Mutating a nanobody against an Amycolatopsis anti-sigma factor antagonist

The target was the anti-sigma factor antagonist from an unclassified Amycolatopsis: METPRPDGTGPANDLLTVTRQSAGDGDVSVRARGEVDASTSPVLEDALTAELAGGPRRLTLDLDSVTFFSSAGISTLVTVQGRCADRGTRFVVLAPRRVRRVIGLAGIDRVVTVLDSGAPGPGGT

The starting nanobody, numbered sequentially rather than by an antibody scheme, was: QVQLVESGGGLVQAGGSLRLSCAASGSTSGIKLRGWYRQAPGKQRELVAAIFSGDNIFYADSVKGRFTLSRDNAKNTVYLQMNSLKPEDTAVYYCNVLKGRSYWGQGTQVTVSS

All structures and binding outcomes described here were computed, not measured.

Design 1. The mutation L98→Y replaced a leucine in the nanobody's CDR3 that only grazed target residues Q81, G82, A85 and V111. It was predicted to destabilize the complex severely, so the starting sequence remained the parent. The variant could not be placed reliably on the target. Tyrosine is longer, stiffer and more polar than leucine, and it may not have fitted the space available.

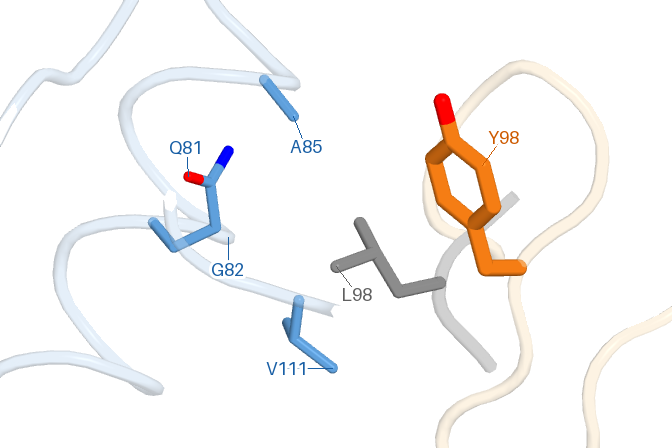
L98→Y laid onto the parent's pose, with the old side chain in gray, the new one in orange and target residues Q81, G82, A85 and V111 in blue. Only one of the repeated predictions is pictured each time, with dashes for its possible hydrogen bonds; some don't hold up in repeat predictions, and the text doesn't count them.

Design 2. S102→G removed the side chain of a CDR3 serine whose backbone formed a hydrogen bond with target D86. The prediction was a large destabilization, with no dependable binding pose. Glycine can in principle make the same backbone bond, so the cost may have come from a more flexible loop or from losing a polar group near the target's aspartate.

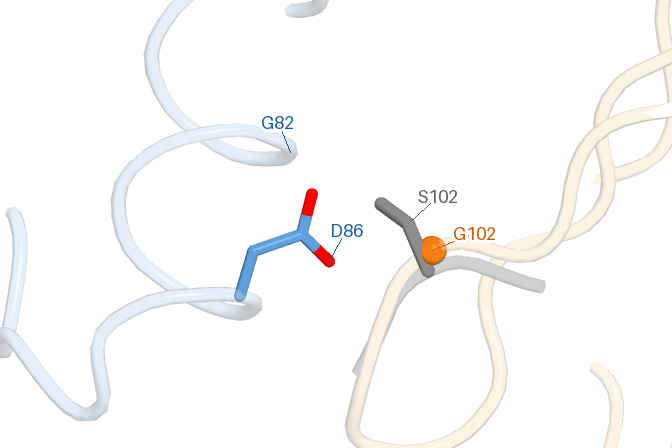
S102→G beside target residues G82 and D86.

Design 3. F58→L changed a CDR2 phenylalanine that rested against S71, I74 and S75 on a target helix. Leucine was predicted to destabilize the complex greatly. No trustworthy arrangement of the two proteins emerged. Since both residues are hydrophobic, the result suggested that the size or flat shape of the ring mattered here.

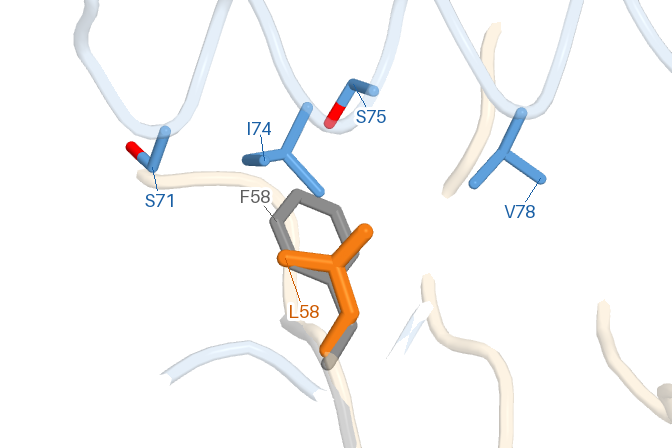
F58→L with target residues S71, I74, S75 and V78.

Design 4. D55→G replaced a CDR2 aspartate that had no lasting contact with the target. The mutation was predicted to stabilize the complex, and this design became the parent. Glycine made no consistent contact either, but its neighbor N56 gained a hydrogen bond to the backbone of target L105 and settled against target A106. Nanobody K32 also reached target V111, while nanobody F52 lost touch with target G107. Glycine allows unusual backbone angles, which may have let the loop seat N56 better.

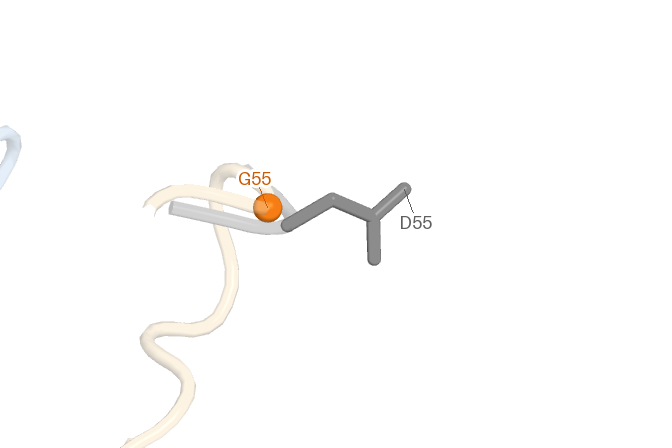
D55→G, with no target residue near enough to be drawn.

Design 5. G54→S added a side chain to a CDR2 glycine that lightly brushed target R110. Relative to the new parent, it was predicted to be strongly destabilizing. The serine lay against target G107 and hydrogen-bonded to its backbone, so the contacts did not explain the loss. Perhaps this part of the loop needed a conformation that glycine adopts more easily.

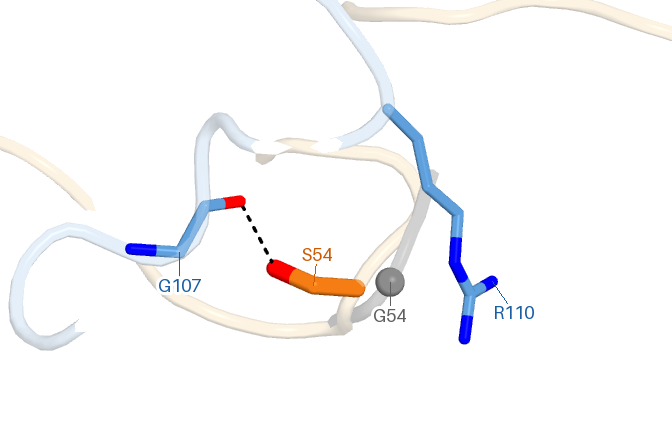
G54→S near target residues G107 and R110.

Design 6. N56→D altered the CDR2 asparagine that bonded to the backbone of target L105 and leaned on A106 and G107. Predicted stability was essentially unchanged, and the parent was kept. Aspartate retained only the G107 contact. Its side chain cannot donate a hydrogen bond as an amide does, which probably explained the missing bond, but that loss appeared to cost little.

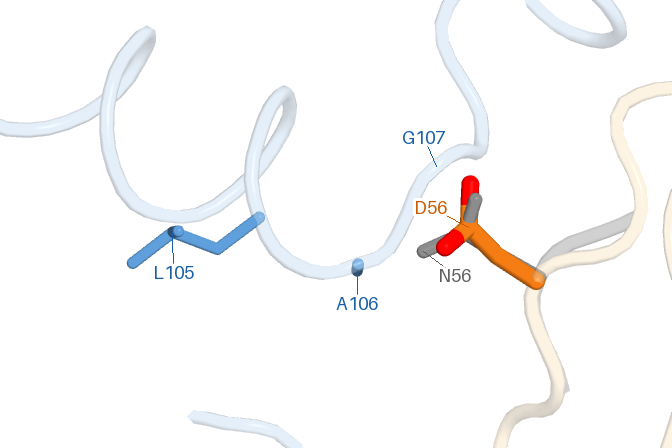
N56→D alongside target residues L105, A106 and G107.

Design 7. F58→S put a small polar residue in place of the CDR2 ring that covered target S71, I74 and S75. The complex was predicted to be far less stable, and the nanobody had no convincing position on the target. As with leucine, the likely problem was the loss of a broad surface against the helix.

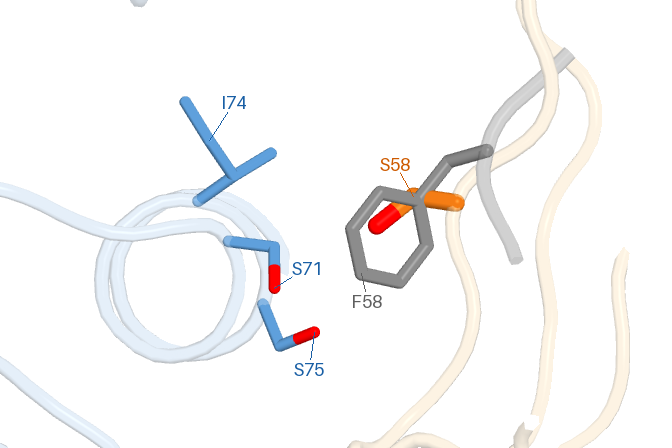
F58→S facing target residues S71, I74 and S75.

Design 8. K32→R exchanged one positive residue for another in CDR1, where the lysine lay against target V111. It was predicted neither to stabilize nor to destabilize the complex appreciably, and it was not carried forward. Arginine formed a hydrogen bond to the backbone of V111 in place of the packing contact, plausibly an even trade.

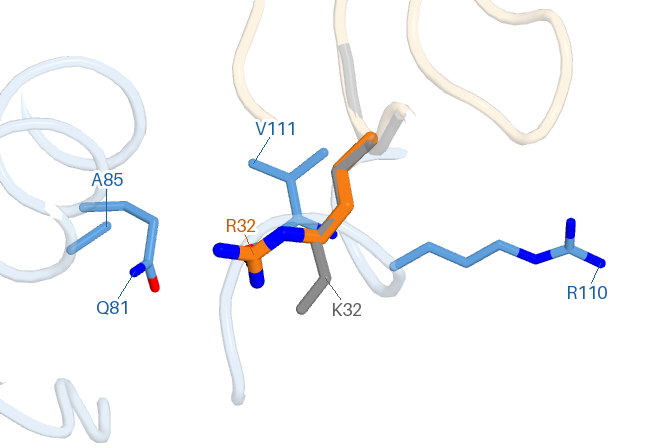
K32→R with target residues Q81, A85, R110 and V111.

Design 9. S102→Y replaced the CDR3 serine, which in the current parent bonded to target D86 through both its backbone and its side chain. A sharp destabilization was predicted, and the pose was too uncertain for contacts to be assigned. Tyrosine also has a hydroxyl, but holding it at the far end of a rigid ring probably kept it from reaching D86 in the same way.

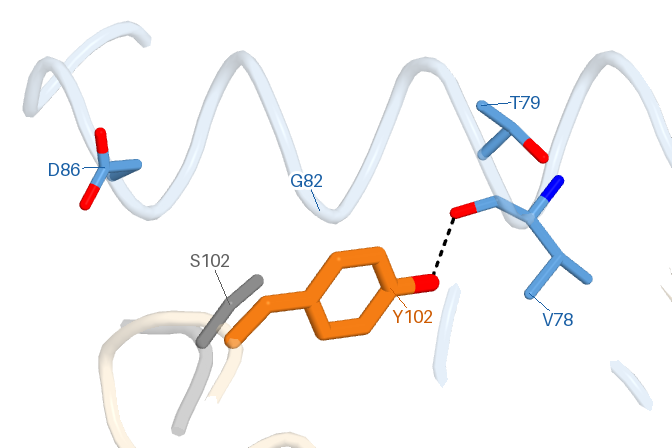
S102→Y among target residues V78, T79, G82 and D86.

Design 10. F58→Y added a hydroxyl to the CDR2 ring lying on target S71, I74 and S75. This left the predicted stability about where it was, and the parent kept its phenylalanine. Tyrosine touched the same target residues. Together with the leucine and serine results, this suggested that the aromatic ring was the important feature and that the hydroxyl was merely tolerated.

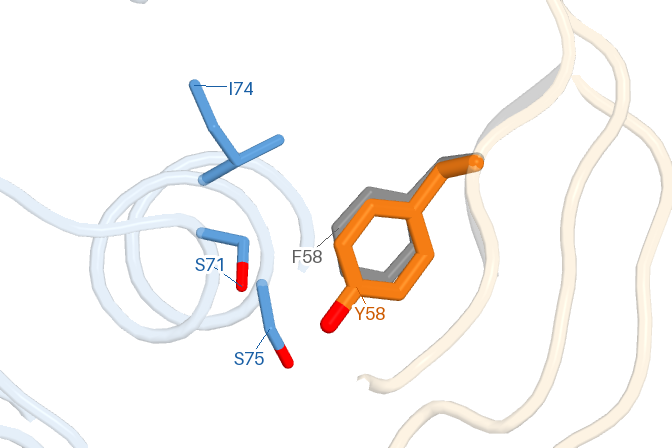
F58→Y against target residues S71, I74 and S75.

Design 11. G100→D introduced a negative charge at a CDR3 glycine that had only glancing contact with target A85. This design was predicted to stabilize the complex and became the parent, now carrying both D55→G and G100→D. The aspartate still only skimmed A85, but nearby nanobody L98 came to rest on target G82. The benefit was probably indirect, perhaps from a less flexible loop that presented L98 to the helix.

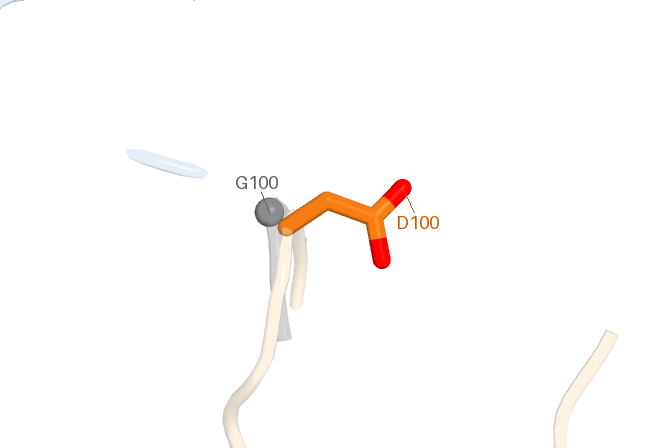
G100→D, with no target residue within drawing range.

Design 12. F58→S was tried on this new parent, again removing the CDR2 ring from target S71, I74 and S75. It was predicted to destabilize the complex heavily. This time a pose was obtained, in which serine scarcely reached I74 and S75. The hydrogen bonds from nanobody Q44 to target D46 and from nanobody D61 to target S71 disappeared, as did the contact of nanobody L98 with target G82. Such scattered losses suggested that the ring helped position the whole nanobody.

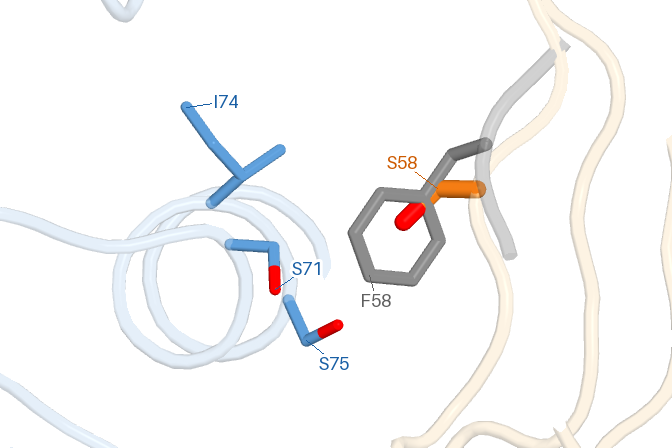
F58→S shown with target residues S71, I74 and S75.

Design 13. S102→L placed a hydrophobic residue at the CDR3 serine, which by now bonded to the backbone of target G82 as well as to target D86. The predicted effect was a major destabilization. Leucine pressed against G82 and D86 and kept its own backbone bond to D86, but its side chain could form no hydrogen bonds. Nanobody F52 regained target G107, while nanobody Y37 and L98 lost their packing on target T79 and G82, and nanobody N56 lost its bond to target L105. Added packing apparently could not replace a polar partner for the charged D86.

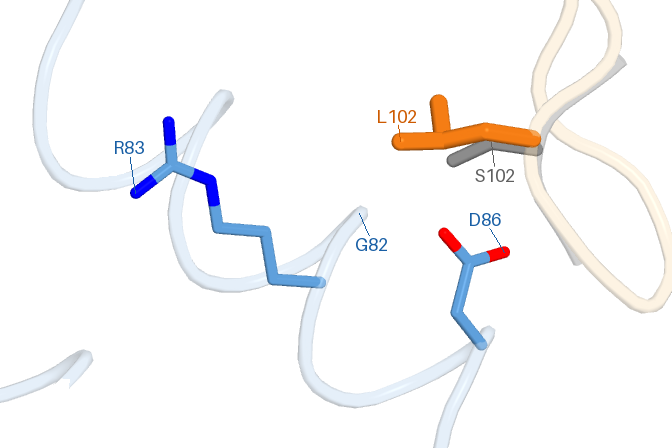
S102→L next to target residues G82, R83 and D86.

Design 14. F52→R replaced a CDR2 phenylalanine nestled against the hydrophobic target residues V78, I108 and V111. Arginine was predicted to destabilize the complex severely. It still touched V111 and bonded to the backbone of target G107, but its positive charge lay close to that of target R110. Nanobody L33, Q44 and L47 gained contacts with target V78, P42 and S75, respectively, whereas nanobody Y37 left target T79 and nanobody N56 lost its bond to target L105. Poorer hydrophobic packing and charge repulsion probably outweighed the gains.

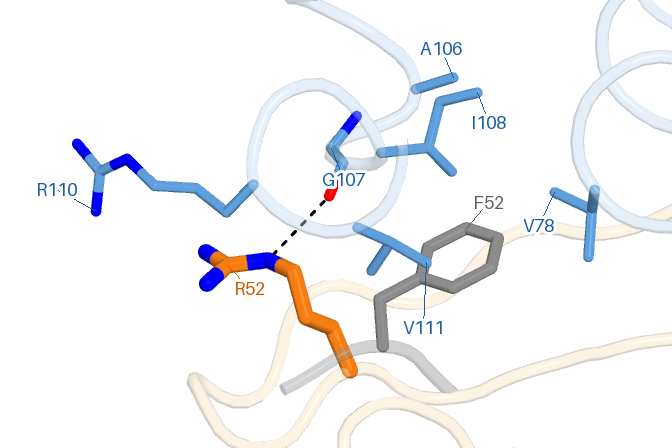
F52→R among target residues V78, G107, I108, R110 and V111.

Design 15. F58→L was repeated on the current parent, where the CDR2 ring still sat on target S71, I74 and S75. The calculation again predicted a greatly destabilized complex and gave no reliable pose. The mutations accepted since design 3 had apparently not eased the need for an aromatic residue here.

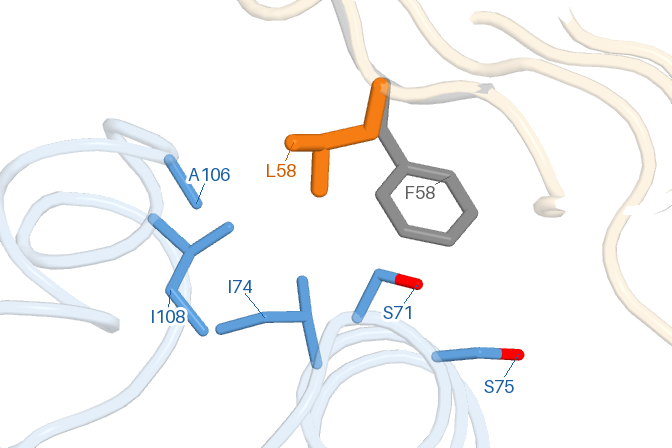
F58→L laid onto the parent's pose, with target residues S71, I74, S75, A106 and I108.

Design 16. S102→Q put a longer, amide-bearing side chain in place of the CDR3 serine that bonded to target G82 and D86. Glutamine was predicted to stabilize the complex, and this design became the parent. It preserved the serine's hydrogen bonds and also packed against G82 and D86. In the nanobody framework, Y37 lost its contacts with target T79 and Q44 its bond to target D46. Unlike glycine, tyrosine or leucine, glutamine is both flexible and able to donate side-chain hydrogen bonds, which probably let it add surface contact while still satisfying D86.

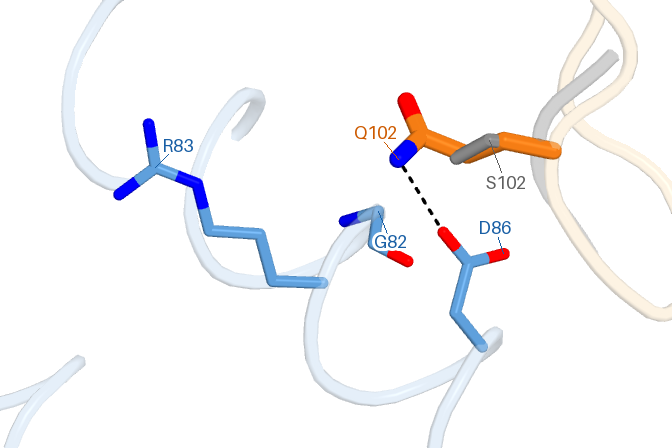
S102→Q next to target residues G82, R83 and D86.

Design 17. S53→N changed a CDR2 serine that only just reached target R110. No appreciable change in stability was predicted, so the parent stood. Asparagine made faint contact with target R110 and V111, and probably remained too peripheral to matter.

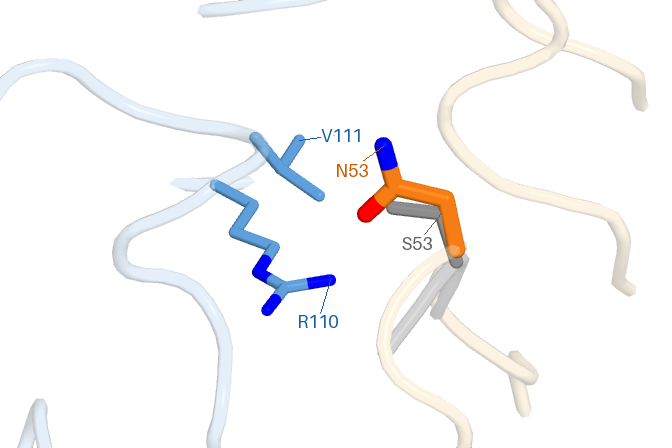
S53→N near target residues R110 and V111.

Design 18. F52→H substituted a smaller, more polar ring for the CDR2 phenylalanine on target V78, I108 and V111. It was predicted to destabilize the complex greatly and was not kept. Histidine left that patch to lie against target G107 and bond to its backbone. Nanobody L33 picked up target V111, but nanobody N56 lost its hold on target L105 and A106. As with arginine, a new hydrogen bond seemed a poor exchange for hydrophobic packing.

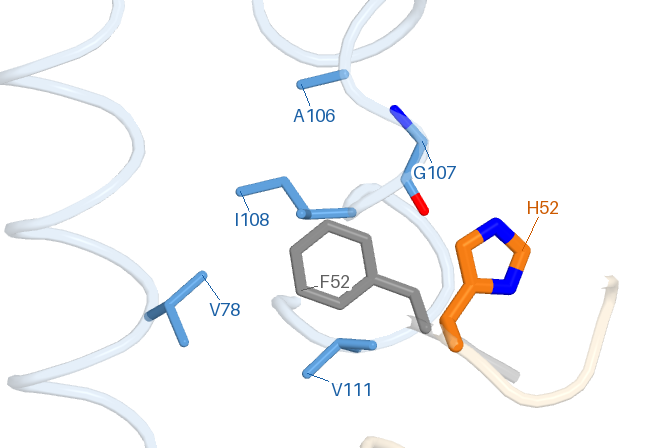
F52→H among target residues V78, A106, G107, I108 and V111.

The best design overall was design 16, which combined D55→G, G100→D and S102→Q. It was predicted to form a far more stable complex than the starting nanobody, and its interface was modelled with confidence.

Its sequence was: QVQLVESGGGLVQAGGSLRLSCAASGSTSGIKLRGWYRQAPGKQRELVAAIFSGGNIFYADSVKGRFTLSRDNAKNTVYLQMNSLKPEDTAVYYCNVLKDRQYWGQGTQVTVSS

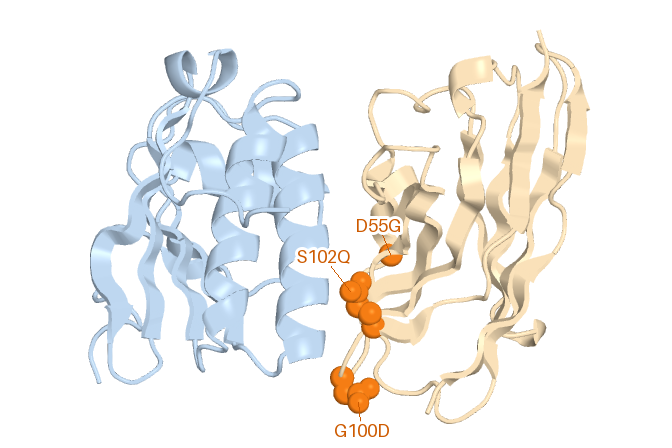
The whole final complex, with the target in pale blue, the nanobody in pale orange and the side chains that differ from the start as orange spheres.

Against this target, the predictions favored aromatic anchors in CDR2 and a polar grip in CDR3. Nanobody position 52 did best with phenylalanine on target V78, I108 and V111, and position 58 took either phenylalanine or tyrosine against target S71, I74 and S75. Position 102 favored a side chain able to hydrogen-bond to target G82 and D86, with glutamine ahead of serine. Around these, nanobody L47 lay on target S75 and V78 and nanobody D61 bonded to target S71, although neither was mutated. Glycine at nanobody position 55 and aspartate at 100 were also favored, probably through loop shape, while conservative mutations at 32, 53 and 56 made little difference.

The predictions argued against giving the nanobody a polar or positive residue at 52, a non-aromatic one at 58, or glycine, leucine or tyrosine at 102. Serine at 54 and tyrosine at 98 were likewise strongly disfavored. A new hydrogen bond was no guarantee of a gain, since every mutation that added one to the backbone of target G107 was predicted to destabilize the complex.